Nanobody designs against ribosomal protein bL9

The target is the bacterial large ribosomal subunit protein bL9: MKVILIEDVKGLGKAGNRVDVKDGYAHNYLLPKKIAIHATAGNVKKLEQAKQKELFEAEKTKKEAETLKVRLEGLSVTIPMLTQEEDKEKLYGSVSVNDLVNSLKEEGIIIEKSAVILEQPLKALGIYEVIVRLHPEVQAKVKVWIVQK

The starting binder is a nanobody, numbered sequentially along the chain rather than by an antibody scheme: QVKLEESGGGLVQAGGSLRLSCAASERTLSKHPMAWFRQAPGAEREFVAVINSDGDNTYYADSVKGRFTISRDNAKVTVYLQMNNLKREDTAVYFCAVDKFPVMLVPSGLFEYWGQGTQVTVSS

The predicted pose of the binder on its target:
């Protein structure tokens, strides 16, 4: 008989899957334990409608992230920093994630530290592309200009 | 189901103070930026303040800078708005919201969850 799984069942399928099982397995275990429901035309249709709505909402969220990406990539952020006496191209300190977040705030951009991907602090003057993760599938490259104070 | 519940509104004389609270139903919301918006009668909803998840990065609308302070308590999953030196222009329904993304371009965020609002009325 055909059933729809409500939860993951190892060796059978994941929650939401339609599976064909032995009638005894369904009647004596899956259905009474509420691990599955009957794959009626009505239940199958409701499952398909819910899945389509979920996909639509996920795509909408991704598009919103892509719009935010375009807006961020249209910006340039300038960070004035003190440089070393002996090497005017090298910073006295460095530019960390915290420094980037604080500089972005001055531009009206509030960002979570965990969304900024910076493997090492920036230690020299120059133009950098700082990666910001907006969504699992969407990243923005924000131009950062580190200039002499 | 995610719920945001504002409280602490009321009637206050100009120059007075109020403290608004917004409690969230889901602990995972402590990992998102939270914000306050307000809407006066006949006006568009406007941004008031935002705070990041760690509580150390805040931004305010120009109209409330120096008078309002946003804060949060992540153990209680609650955001606060301390409103001092209230003016008649601060009269509005105040809403809390949770940001949908880890980045907000003020004043236009994409907020996934909104509260029902709490009325603040400032009398002369």
């Amino acid at each position: 008989m055909k059933v729809i799984l409500i939860e993951d069942v190892k060796g059978l399928g994941k929650a939401g899957n339609r599976v064909d099982v032995k009638d005894g397995y369904a009647h004596n275990y899956l259905l009474p334990k509420k691990i599955a429901i009957h794959a009626t035309a009505g239940n199958v249709k409701k499952l398909e409608q819910a899945k389509q709505k979920e996909l639509f909402e996920a795509e909408k969220t991704k598009k919103e992230a892509e719009t935010l990406k375009v807006r961020l990539e249209g910006l340039s952020v300038t960070i004035p920093m003190l440089t070393q006496e002996e090497d005017k191209e090298k910073l006295y300190g460095s530019v960390s994630v915290n420094d980037l977040v604080n500089s972005l705030k001055e531009e009206g951009i509030i960002i979570e530290k965990s969304a900024v991907i910076l493997e090492q602090p920036l230690k020299a003057l120059g133009i950098y592309e700082v990666i910001v993760r907006l969504h699992p599938e969407v990243q923005a490259k924000v131009k950062v200009w580190i200039v002499q104070k | 189901q995610v719920k945001l519940e504002e409280s602490g509104g009321g009637l206050v004389q100009a120059g007075g103070s109020l403290r608004l609270s917004c409690a969230a139903s889901e602990r995972t919301l402590s990992k998102h930026p939270m914000a306050w918006f307000r809407q006066a009668p006949g006006a568009e909803r406007e941004f008031v303040a935002v705070i990041n998840s760690d509580g150390d990065n805040t931004y305010y609308a120009d109209s409330v800078k120096g008078r309002f302070t946003i804060s949060r308590d992540n153990a209680k999953v609650t955001v606060y708005l301390q409103m001092n030196n209230l003016k008649r222009e601060d009269t509005a329904v105040y809403f809390c919201a949770v940001d949908k993304f880890p980045v907000m371009l003020v004043p236009s965020g994409l907020f996934e969850y909104w509260g029902q609002g709490t009325q603040v009325t400032v009398s002369s």

All structures and outcomes here are computed predictions, with no experimental confirmation.

The first design replaces F with M at position 101 and L with E at position 105, both in CDR3, and is predicted to be less sticky than the starting binder, which serves as the template. In the template, F101 rests against target T61, E64, A65 and L68, while L105 meets target L68, R71 and I109. The new complex cannot be placed with confidence. Losing an aromatic ring or putting a charge beside hydrophobic residues could each be responsible.

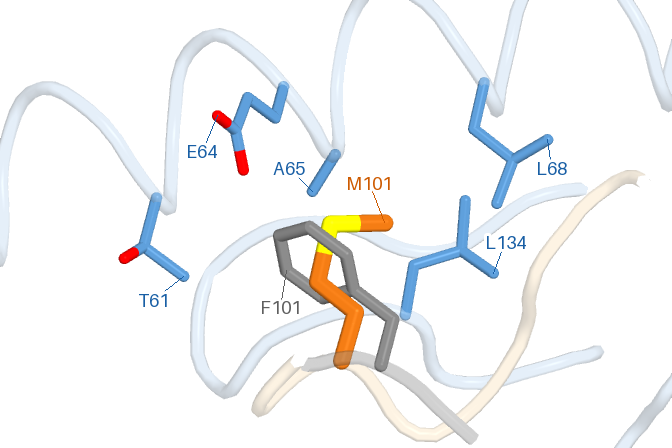
F to M at position 101 near target T61, E64, A65 and L68, with the old side chain gray, the new one orange and the target blue. Throughout, dashed lines are the polar contacts of just the one model drawn; the text follows the consensus of the predictions, so the two can differ.

Replacing K with Q at position 100 of CDR3 gives a predicted loss of affinity. K100 forms a salt bridge with target E64, which neutral glutamine cannot do. No reliable pose emerges, suggesting that the charge pair helps anchor the loop.

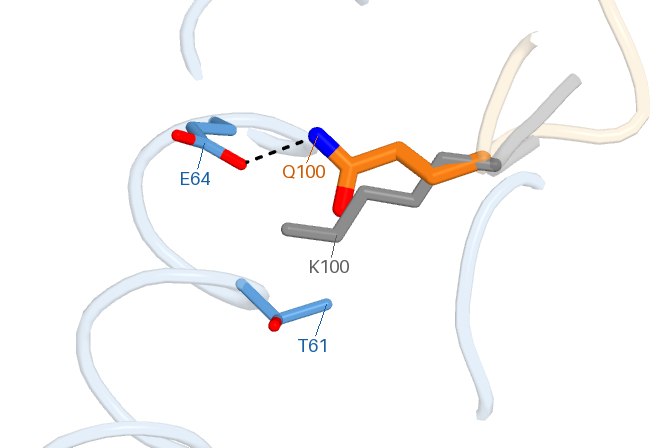
K to Q at position 100, with target T61 and E64.

Together, Y to W at position 59 in CDR2 and V to I at position 103 in CDR3 reduce predicted affinity. Y59 lies against target G108 and I110, and V103 sits among target L72, I111 and L134. Both replacements add bulk, so crowding is plausible, but the pose is uncertain and neither can be singled out.

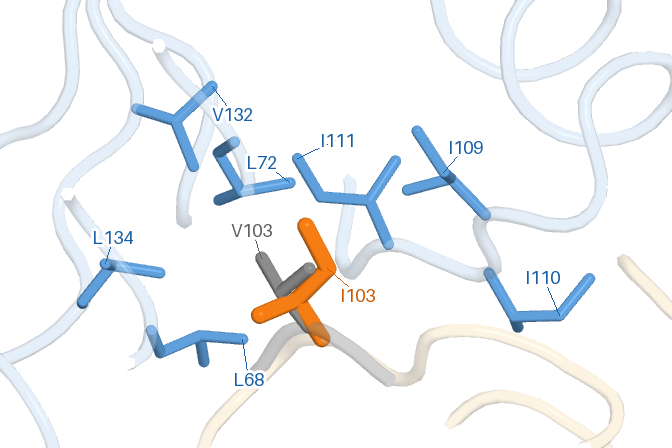
V to I at position 103, with target L72, I111 and L134.

A design bearing M to I at position 104 and V to E at position 106 is expected to engage the target less tightly than the template. These CDR3 residues make backbone hydrogen bonds to target I110 and G108, respectively, along the edge of a strand. Other side chains could in principle keep such bonds, and without a trustworthy pose the cause remains open.

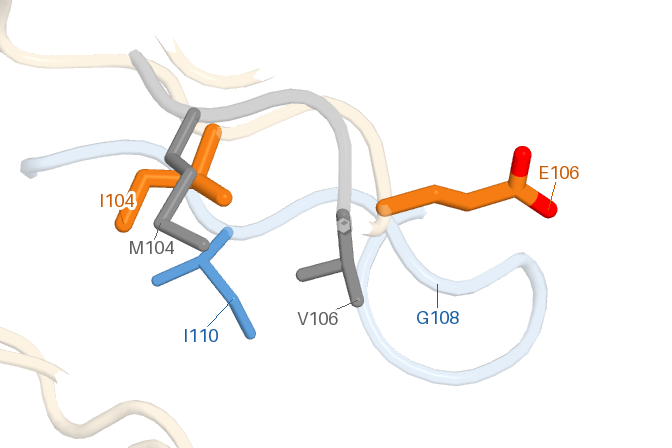
M to I at position 104 and V to E at position 106, with target G108 and I110.

Swapped into the template alone, V to Y at position 106 impairs predicted binding. The model no longer settles on a pose, so the fate of the backbone bond to target G108 is unknown. A large ring may be hard to fit this close to the target's backbone.

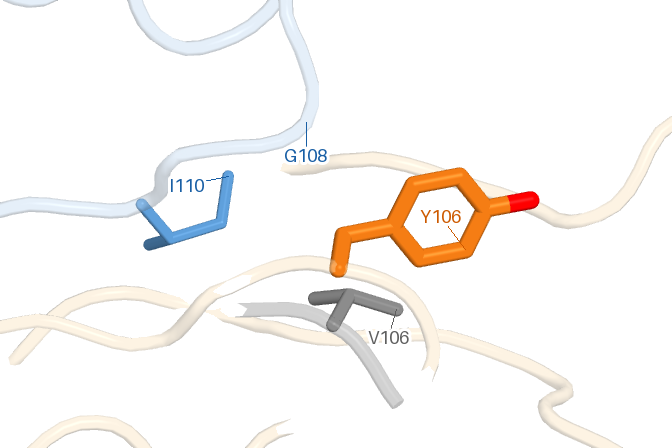
V to Y at position 106, with target G108 and I110.

Replacing L with F at position 110 of CDR3 makes the binder stickier in the prediction. Leucine touches only target E64, whereas phenylalanine also reaches T67, and binder L105 gains contact with target L72. The broader ring probably covers more of this helix face. The design becomes the template.

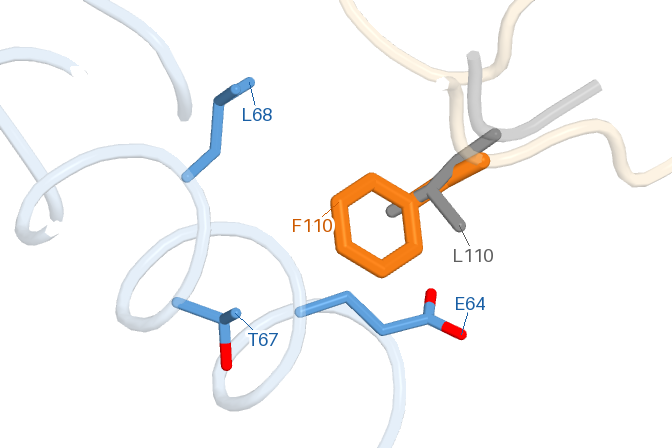
L to F at position 110, with target E64, T67 and L68.

Combining D to W at position 56 in CDR2 with P to F at position 102 in CDR3 brings a large predicted loss of affinity. D56 forms a salt bridge with target K113, while P102 bonds to the backbone of target E112 and nestles against E112, A115 and L134. The design has no dependable pose. It removes both a charge partner and a compact, rigid residue, and either could contribute.

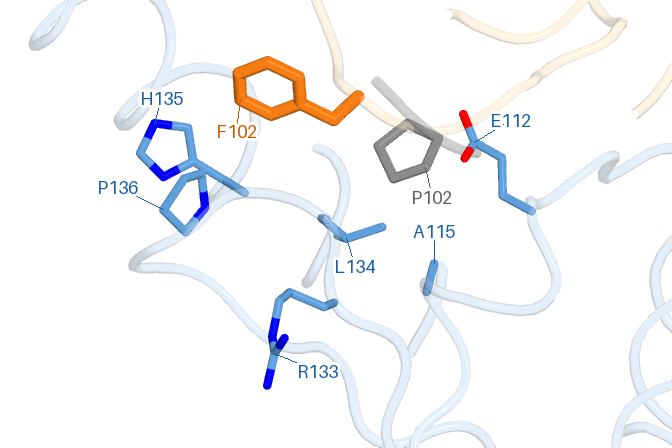
P to F at position 102, with target E112, A115 and L134.

The replacement of S with G at position 108 of CDR3 lowers predicted affinity. In the template serine only grazes target R71, and glycine grazes R71 and L68. Elsewhere, binder N57 gains a hydrogen bond to target K105 and binder F110 reaches target L68, but binder L105 and V106 lose their packing against target L72 and G108. Glycine's flexibility may loosen the neighboring stretch of loop.

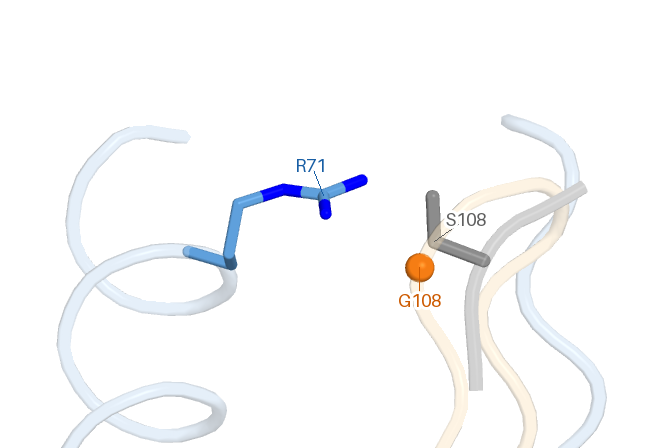
S to G at position 108, with target R71.

With L to I at position 105, the binder is modelled to hold the target more tightly than the template does. Both side chains touch target L68, R71, L72 and I109, so the contacts do not explain the gain. Isoleucine branches nearer the backbone, which may suit an extended loop running beside a strand. This design becomes the template and keeps F110.

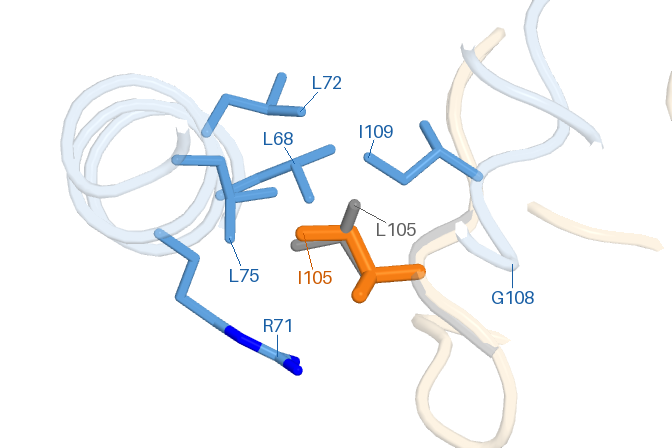
L to I at position 105, with target L68, R71, L72 and I109.

Introduced by itself, P to F at position 102 weakens predicted binding. The backbone bond and packing with target E112 survive, but contact with A115 and L134 is lost. Proline apparently fits this spot better, and its loss may account for part of the earlier decline alongside W56.

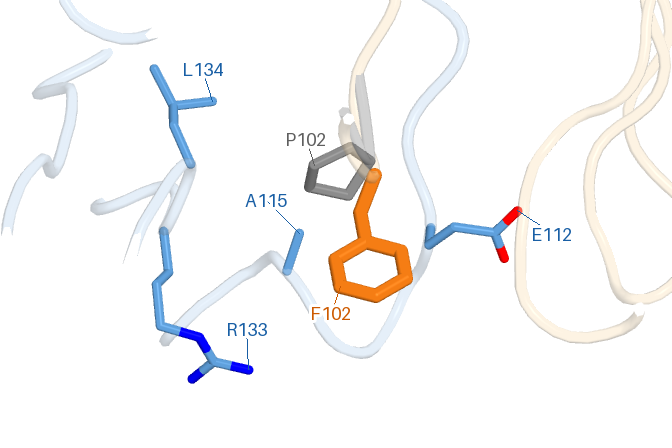
P to F at position 102, with target E112, A115 and L134.

Replacing M with W at position 104 leaves the binder less sticky by prediction. Tryptophan keeps the backbone bond to target I110 and adds packing against the same residue. The added contact comes with no benefit, and the contacts offer no reason for the decline.

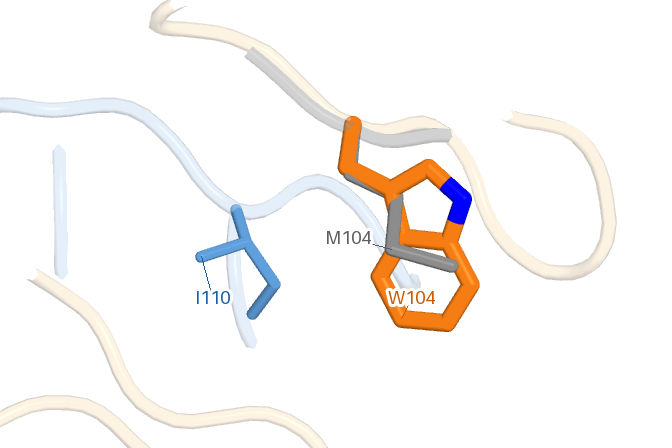
M to W at position 104, with target I110.

Pairing P to L at position 33 in CDR1 with M to F at position 104 yields a predicted affinity gain. Proline touches only target E112, while leucine also reaches I110. F104 keeps the same backbone bond to I110, binder N57 now leans on that residue too, and binder F110 gains target L68. Fuller burial of hydrophobic I110 is a plausible reason, though neither replacement can take the credit alone. Both are carried into the new template.

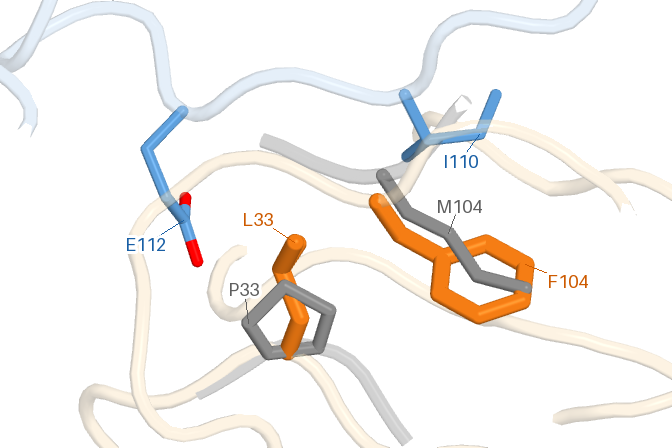
P to L at position 33 and M to F at position 104, with target I110 and E112.

The replacement of P with Y at position 102 reduces computed affinity. Tyrosine retains proline's contacts, adds a backbone bond to target L134 and extends to R133, H135 and P136. Binder F101 also picks up target L134 and H135. Since phenylalanine loses contacts here and tyrosine gains them, yet both fare worse, proline's rigid shape may matter more than the surface covered.

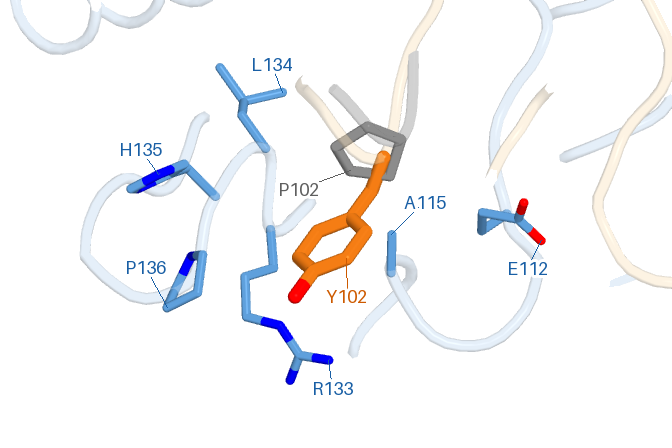
P to Y at position 102, with target E112, A115, R133, L134, H135 and P136.

The binder bearing V to I at position 106 is predicted to engage the target about as tightly as the template, which stays in place. Both residues bond to the backbone of target G108 and rest against it. The extra methyl group finds no new partner.

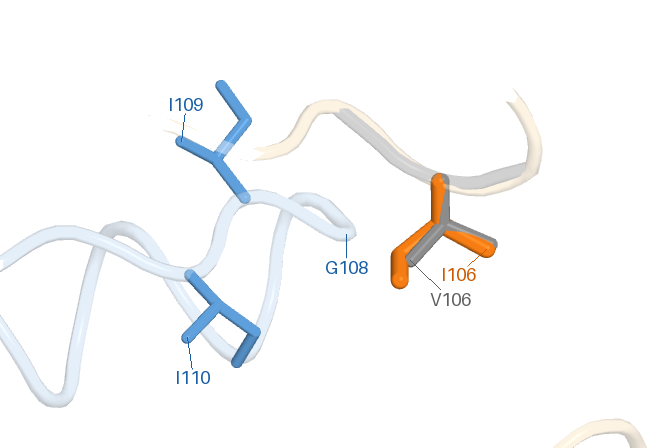
V to I at position 106, with target G108, I109 and I110.

Swapping Y for T at position 59 barely alters predicted binding, and the template keeps tyrosine. Threonine gives up contact with target G108 but still touches I110, which suggests that the aromatic ring is dispensable.

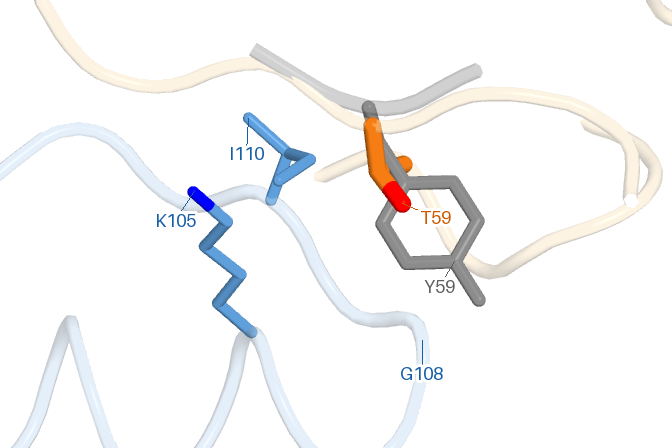
Y to T at position 59, with target K105, G108 and I110.

With S to T at position 108, the binder is expected to be about as sticky as before. Threonine turns a glancing contact with target R71 into a hydrogen bond, perhaps worth little because water competes for both partners. Serine is retained.

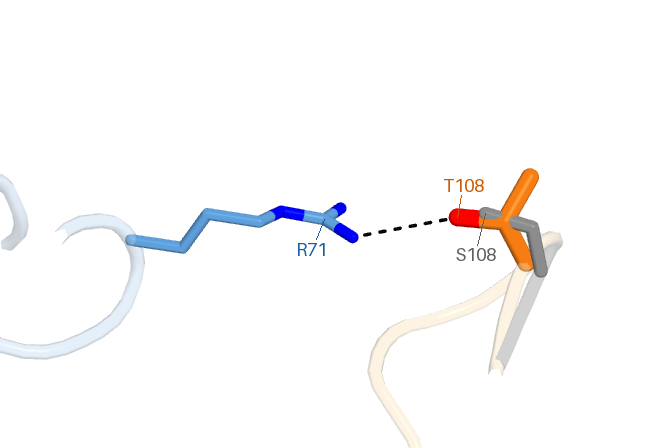
S to T at position 108, with target R71.

Replacing V with S at position 106 leaves predicted affinity roughly level, so valine stays. Serine keeps the backbone bond and packing with target G108, although binder T58 loses a backbone hydrogen bond to target K105. Position 106 appears to work mainly through its backbone, accepting small and medium side chains.

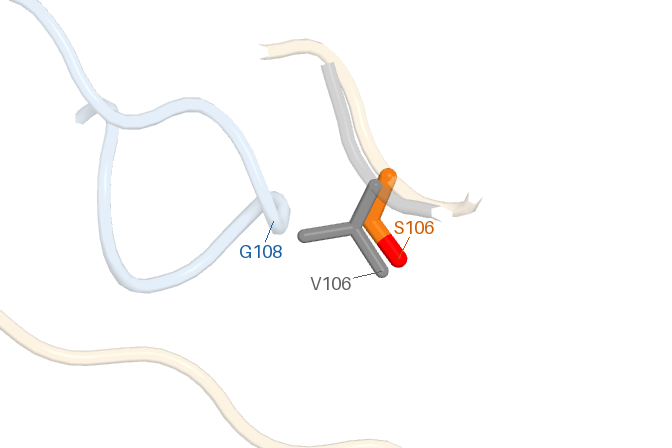
V to S at position 106, with target G108.

The best design overall carries L33, F104, I105 and F110. It has a confidently modelled interface and is predicted to bind far better than the starting nanobody.

Its sequence is: QVKLEESGGGLVQAGGSLRLSCAASERTLSKHLMAWFRQAPGAEREFVAVINSDGDNTYYADSVKGRFTISRDNAKVTVYLQMNNLKREDTAVYFCAVDKFPVFIVPSGFFEYWGQGTQVTVSS

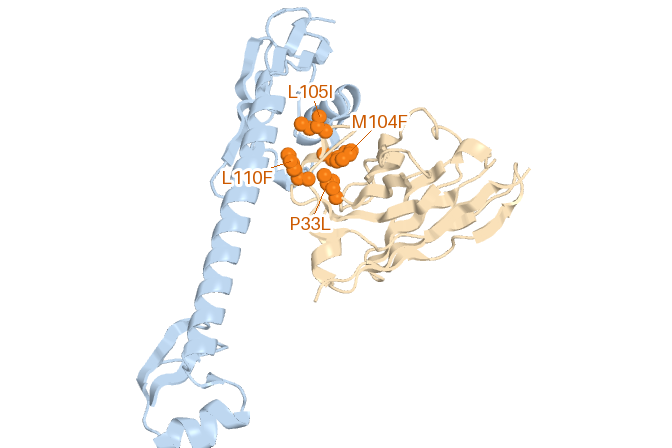
The final complex, with the target pale blue, the binder pale orange and the side chains that differ from the start as orange spheres.

Against bL9, the predictions favor a CDR3 that runs along the target's strand, with binder positions 102, 104 and 106 making backbone bonds to target E112, I110 and G108. Hydrophobic side chains fill the space between that strand and the adjacent helix: F101 and V103 are retained throughout, isoleucine is preferred to leucine at 105, and phenylalanine is preferred to leucine at 110. L33 and F104 are favored as a pair around target I110. Binder K100 keeps its salt bridge to target E64 despite the like charge of target K60 nearby, while binder D56 pairs with target K113 and S53 hydrogen bonds to E112.

The predictions disfavor exchanging P102 for an aromatic residue, neutralizing K100 with glutamine, and placing tryptophan at 104, tyrosine at 106 or glycine at 108. There is latitude for threonine at 59 or 108 and for isoleucine or serine at 106. Extra contacts alone are a poor guide, since several designs add them with no predicted gain.